# Side-chain swaps in a minibinder against a bacterial SpoIIAA-like protein

The starting design is a 67-residue minibinder that lays its first and third helices, along with its N-terminal loop, against a bacterial SpoIIAA-like protein.

Target: MKEALTLDFCELRIYDFYAIVVVNEGVDVTYEQNKELLELSETYFKDTPFVYISIRVNSYSVDPKVYYQTARVETLKGVAVVSNRYLAKTNAQLEKMFFSKPFEIFSELDDAIEWADKLINGDKE

Starting binder: NSPFDEVYSEKDLLRHYRYFQRRFAEQREIMRRRPGASGGLIPRIIPALERLLALYERLIAYVRRQR

Predicted complex (target, then binder):
Amino acid sequence: MKEALTLDFCELRIYDFYAIVVVNEGVDVTYEQNKELLELSETYFKDTPFVYISIRVNSYSVDPKVYYQTARVETLKGVAVVSNRYLAKTNAQLEKMFFSKPFEIFSELDDAIEWADKLINGDKE
Amino acid sequence: NSPFDEVYSEKDLLRHYRYFQRRFAEQREIMRRRPGASGGLIPRIIPALERLLALYERLIAYVRRQR
């Protein structure tokens, strides 16, 4: 882990080729929250490809239209959602419909990191 | 495997239900004002939102019966 950041609405952890986001309980993620998160992540990944990994341990809402904004980040190569909860995974399936880049849903964090690794580094083996 | 195998709070279900109702209304308004704009993703998004809302309605009713 290169850095851990606490924002007003989430915890953000920066790694080599992925960022882990844990959104706080009861938050409504809209354009403004997403913009702040993307700008901060772009500081760490300006010229380096990366994947967002959202761990959904808290109950929160996402305006799925934010994913149109998220897709415009050039270095962001994909999004992974991690949850073992049926409803959280079902909500994420709707969000996937709004995202024009790779988007996958996992039950385990290690599987999401492995997927991110293949997406970012798969051609360098 | 089933959404009914999990524990939910009514407050949390209602919060999400209300949130998705707003998203549904937005997508329907887009389609109403700009029928050409619905040629892409909106025809698939509206039914997906309807199914999700229906799921939330069932879960809310279920939780209310447990009280």

Helix 1 runs along polar target loops carrying D28 and S59 through D63. Helix 3 covers a greasier helical surface formed by the target's L87, L94, M97 and F98, with N91 in its midst, while the binder's loop rests on target R85 and Y86.

All structures and outcomes here come from comparing computed models, and none is measured. Each mutant is built on the parent sequence, meaning the best design so far, and swaps are always in the binder.

## N1H, E6N, V7I and E26N

Together, N1H, E6N, V7I and E26N sharply decrease the binder's predicted affinity. The mutant cannot be placed reliably on the target. In the parent, E6 and E26 form salt bridges to target R85 and K65, so losing those charges is a plausible cause.

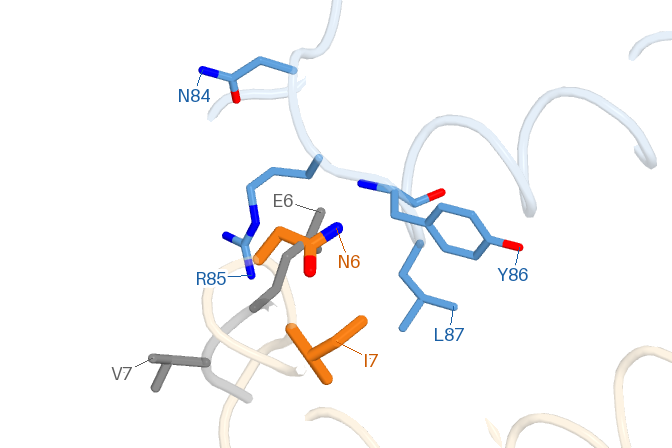
E6N and V7I overlaid on the parent's pose near target R85 and Y86, with old side chains gray, new ones orange and target residues blue. Dashes in these pictures mark polar contacts in a single prediction; only those that persist from model to model count as bonds in the text.

## P3F, F20S, E26Q and L41Y

When P3F, F20S, E26Q and L41Y enter the parent sequence, modelled binding is greatly weakened, and no dependable arrangement emerges. Binder F20 lies against target N91 and L94, where a small serine would probably leave a hollow. The salt bridge to target K65 is also sacrificed.

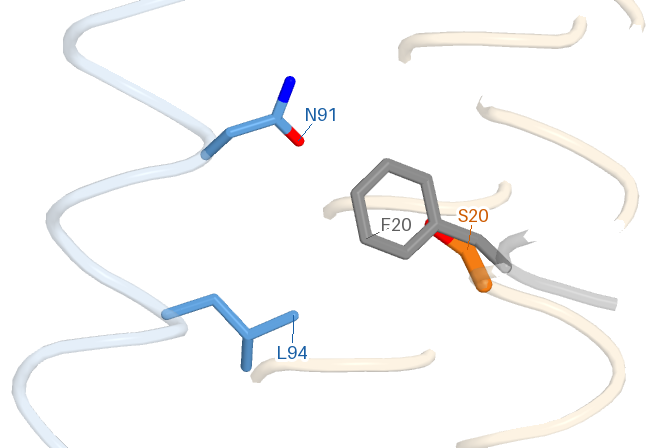
F20S beside target N91 and L94.

## L13V and R44I

L13V with R44I is expected to weaken the complex severely. The binder's position becomes uncertain, although L13 only grazes target L87 and R44 only grazes target M97. These contacts do not explain the loss.

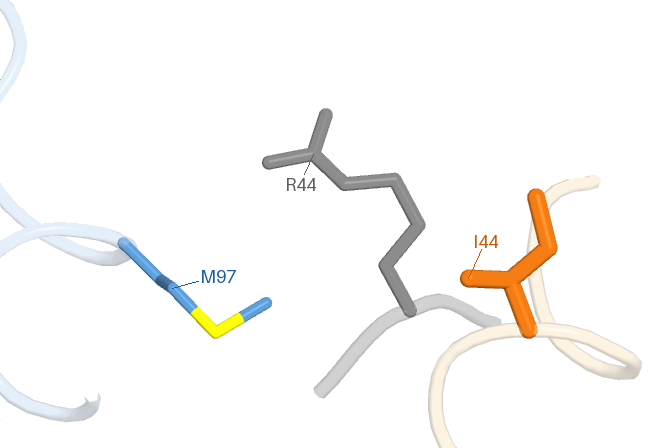
R44I overlaid on the parent's pose near target M97.

## Y19L and F20Y

Within the binder, Y19L and F20Y greatly increase predicted affinity, and this mutant becomes the parent sequence. Y20 keeps the ring's packing against target N91 and L94 and adds a hydrogen bond to N91. L19 touches only target D63, whereas the tyrosine also reached D28, S61 and V62.

Nearby, binder H16 settles against target S61, while binder E6 loses its salt bridge to R85. A hydroxyl suits an amide set in a hydrophobic surface, which makes Y20 an attractive explanation, but the swaps share the credit.

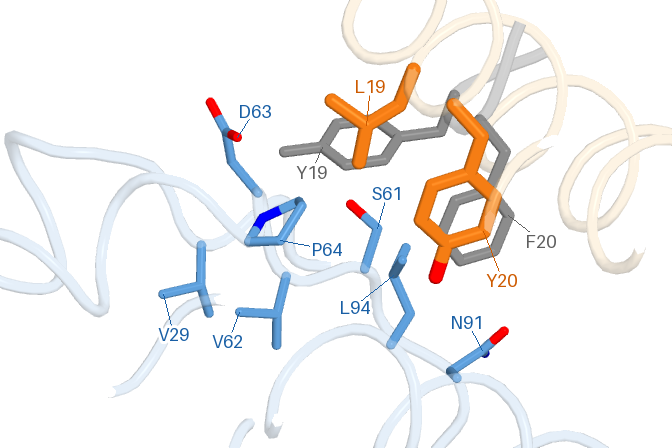
Y19L and F20Y with target S61, D63, N91 and L94.

## E6Y and Y56A

With E6Y and Y56A in the parent sequence, computed binding is much weaker and has no trustworthy geometry. Alanine cannot reproduce binder Y56's packing on target L87 or its hydrogen bond to N91. A bulky ring at position 6 may also disturb the loop's fit against target R85 and Y86.

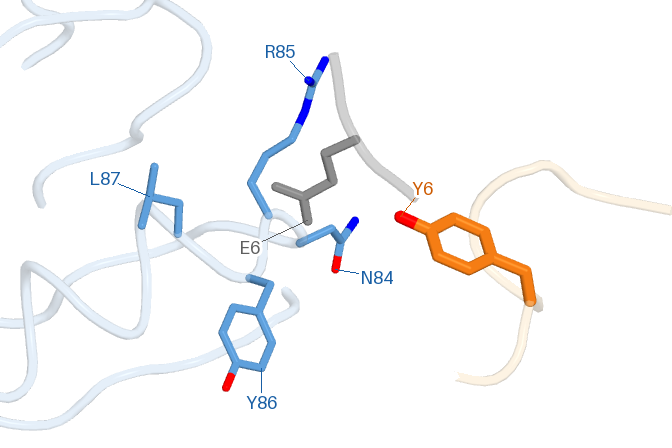
E6Y overlaid on the parent's pose near target R85 and Y86.

## L19K and Y56F

L19K and Y56F are expected to weaken the complex greatly. K19 forms a salt bridge to target D28, but binder R15 loses its own, suggesting competition for one carboxylate. F56 still lies on target L87 but cannot hydrogen-bond to N91, and binder Y20 loses its bond to N91 as well. Either disruption could matter.

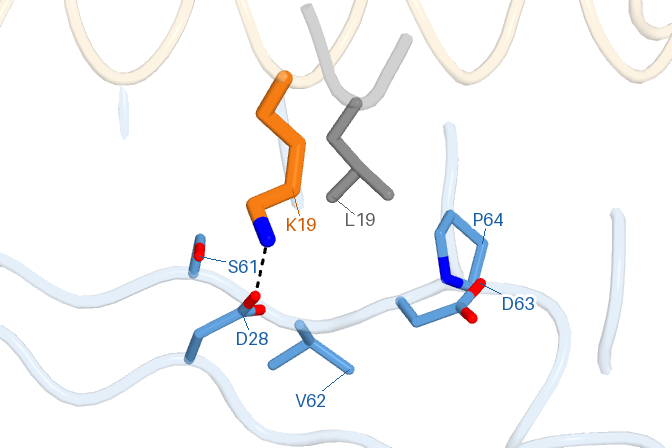
L19K among target D28, S61 and D63.

## N1D, P3T, R15E and L55Y

The swaps N1D, P3T, R15E and L55Y cut predicted affinity steeply, leaving no convincing placement. R15E is a natural suspect, since it turns a salt-bridge partner of target D28 into a like charge. P3T also replaces the proline resting on target Y86.

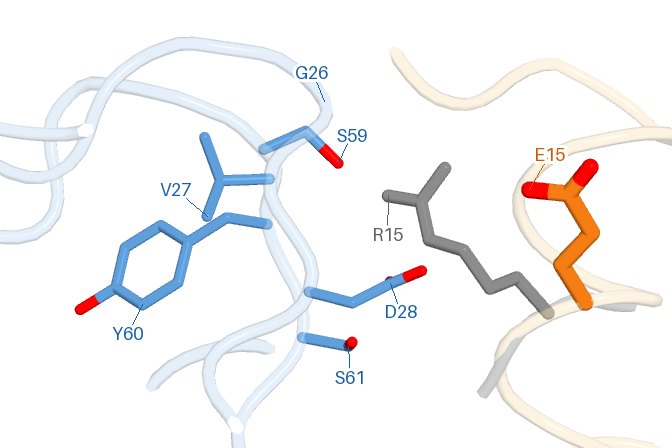
R15E overlaid on the parent's pose near target G26 and D28.

## L13F, E26Q, R44Q and I45L

When the parent sequence takes L13F, E26Q, R44Q and I45L, modelled binding is far poorer. The new contacts cannot be read reliably. E26Q removes the charge facing target K65, and I45L reshapes a side chain fitted against target M97 and F98, so even conservative swaps may add up.

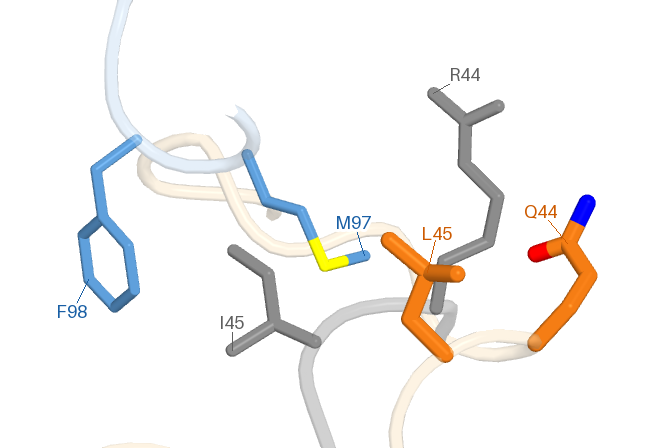
I45L and R44Q overlaid on the parent's pose near target M97 and F98.

## Y8I, H16E, L41F and L59F

Y8I, H16E, L41F and L59F are expected to destabilize the complex badly, and the binder finds no clear seat. Its Y8 and L59 both lean on target L87, so reshaping them together may spoil that fit. H16E also replaces a hydrogen-bond partner of the target's Y60 backbone.

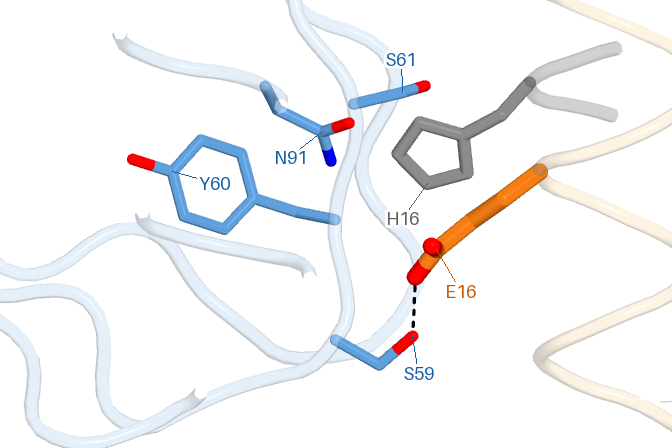
H16E beside target Y60 and S61.

## H16N, R23L, R34Y and I42T

In combination, H16N, R23L, R34Y and I42T increase predicted affinity, and all are carried into the new parent sequence. Binder R23 makes a salt bridge to target D63 but sits close to the positive K65. Leucine gives up both the bridge and the repulsion, keeps the packing on target P64 and K65, and reaches F98.

N16 preserves the histidine's contacts, Y34 and T42 make no lasting contact, and binder E6 regains its bridge to target R85. The contacts point toward L23, though its effect is not isolated.

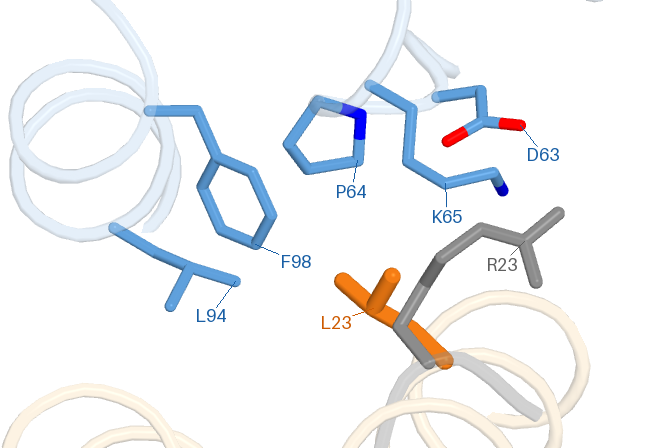
R23L with target D63, P64, K65 and F98.

## N16D, Q27M, R28K and Y62R

On introducing N16D, Q27M, R28K and Y62R, predicted binding is essentially unchanged, so the parent sequence stays. D16 loses the hydrogen bond to the target's Y60 backbone, while M27 gains packing on target F98. These effects may cancel, or both may be small. K28 and R62 have no steady hold on the target.

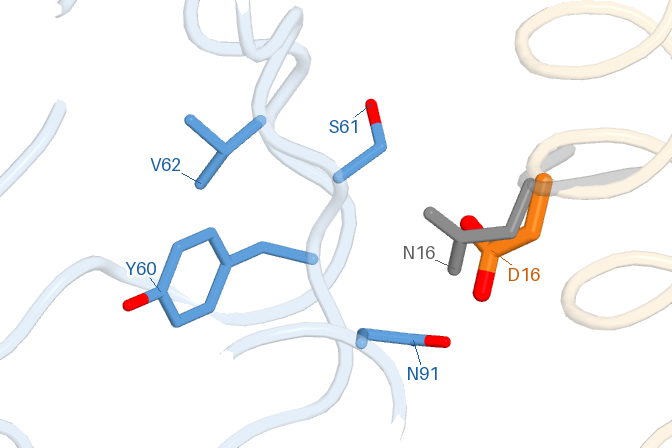
N16D near target Y60, S61 and N91.

## Y56K and L59E

Y56K and L59E are expected to leave the complex far weaker, with no well-defined orientation. Both put charges where the parent covers target L87 with hydrophobic side chains, which is probably costly. The tyrosine's hydrogen bond to target N91 goes too.

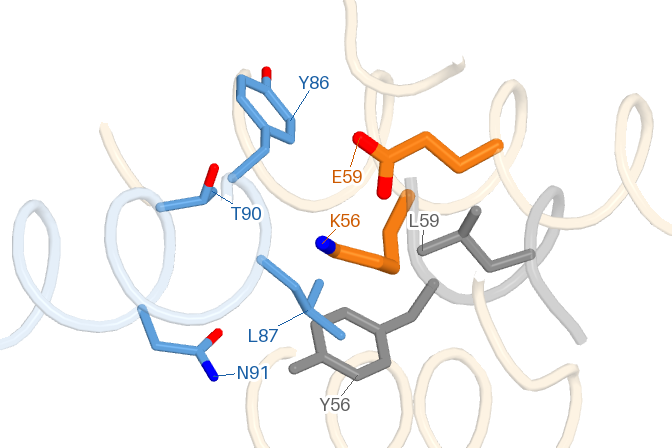
Y56K and L59E beside target L87 and N91.

## N16H and L19Y

Restoring starting residues through N16H and L19Y decreases predicted affinity. H16 makes the same contacts as asparagine, and Y19 adds a hydrogen bond to target D63 and packing on P64. The contacts therefore offer no clear reason for the decline.

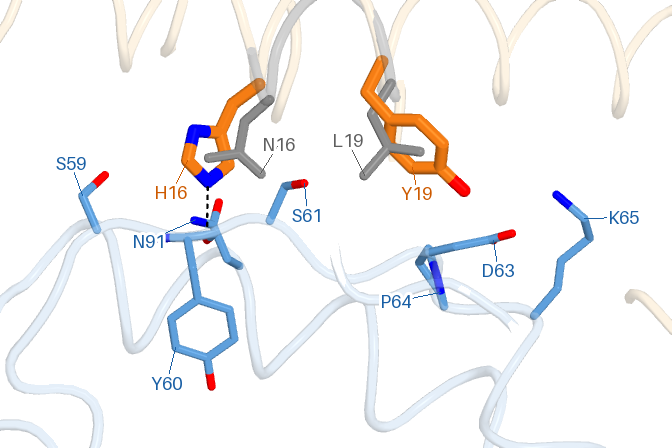
N16H and L19Y with target Y60, S61, D63 and P64.

## V7A and R15K

With V7A and R15K introduced, modelled binding stays about the same, and the parent sequence is kept. Position 7 hydrogen-bonds to target R85 through its own backbone, which alanine retains. K15 maintains the salt bridge to target D28, suggesting that positive charge matters more here than arginine's shape.

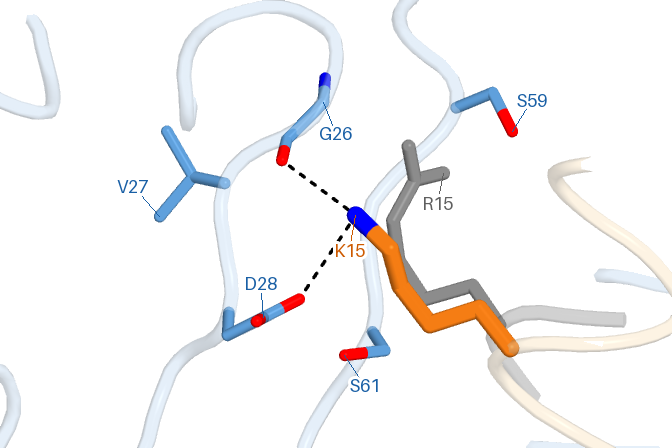
R15K beside target G26 and D28.

## E26K and Y56R

E26K with Y56R is expected to weaken the complex drastically, and no credible docking results. E26K puts a positive charge opposite target K65, while Y56R removes the aromatic ring from target L87. Either could be responsible.

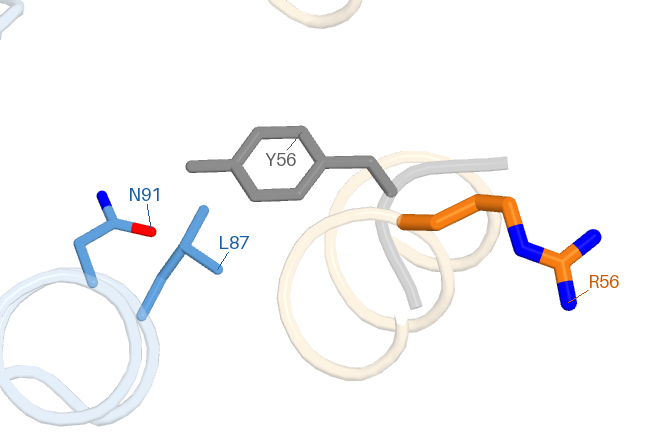
Y56R overlaid on the parent's pose near target L87 and N91.

## D12H and I45W

The D12H and I45W swaps lower the binder's computed affinity. H12 escapes the repulsion from target E25 and lies against S59 and Y60, but loses aspartate's hydrogen bond to S59. W45 touches target M97 and F98, as isoleucine does. The lost bond or the added bulk may account for the drop.

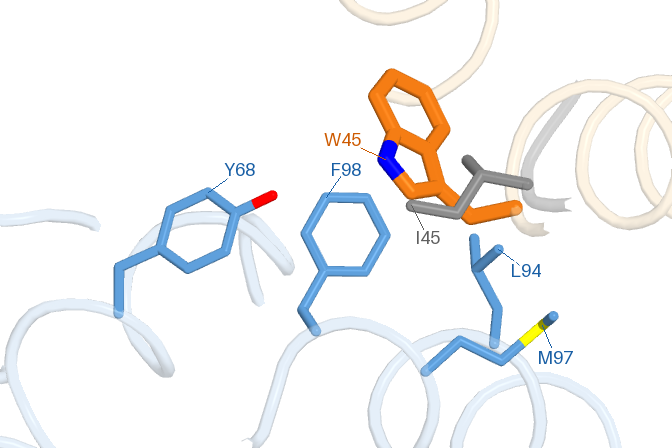
I45W against target M97 and F98.

## Q27F, M31H, L41Y and R58E

When Q27F, M31H, L41Y and R58E are introduced, predicted binding hardly moves, and the parent sequence stands. Y41 packs against and hydrogen-bonds to target Y68. F27 engages target F98 as binder L23 lets go of it, perhaps merely trading one contact for another. H31 and E58 make no persistent contact.

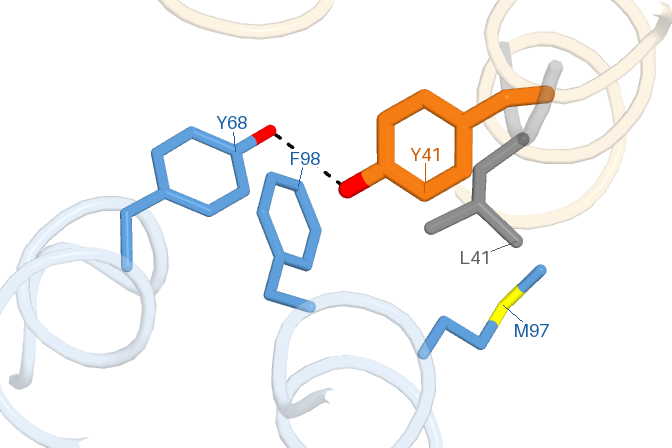
L41Y with target Y68, M97 and F98.

## The resulting design

The best design overall carries H16N, Y19L, F20Y, R23L, R34Y and I42T. Its interface is modelled with confidence, and it is predicted to bind far better than the start.

Final binder: NSPFDEVYSEKDLLRNYRLYQRLFAEQREIMRRYPGASGGLTPRIIPALERLLALYERLIAYVRRQR

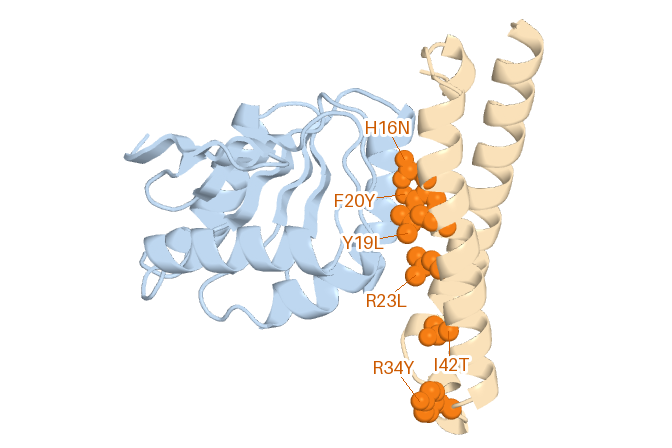
The whole final complex, with the target pale blue, the binder pale orange and side chains that differ from the start as orange spheres.

## What this target wants from a binder

On the target's helical surface, the predictions favor hydrophobic cover with hydrogen bonds to N91. Binder Y20 and Y56 supply both. Binder Y8 and L59 join Y56 around target L87, binder L49 and L52 cover L94, and binder I45 and A48 meet the M97 and F98 patch. Leucines at 19 and 23 suit the target's D63 to K65 stretch.

Around this core, the favored design offers complementary polar groups: arginine or lysine at 15 for target D28, glutamates at 6 and 26 for target R85 and K65, and D12 and N16 to hydrogen-bond with target S59 and the Y60 backbone.

The predictions argue against charges beside target L87, shrinking the ring at binder position 20, replacing binder Y56, and neutralizing or reversing the salt bridges at 15 and 26. Extra contacts from positions 27 and 41 bring no evident gain. Because every mutant combines swaps, each single-position preference remains an inference.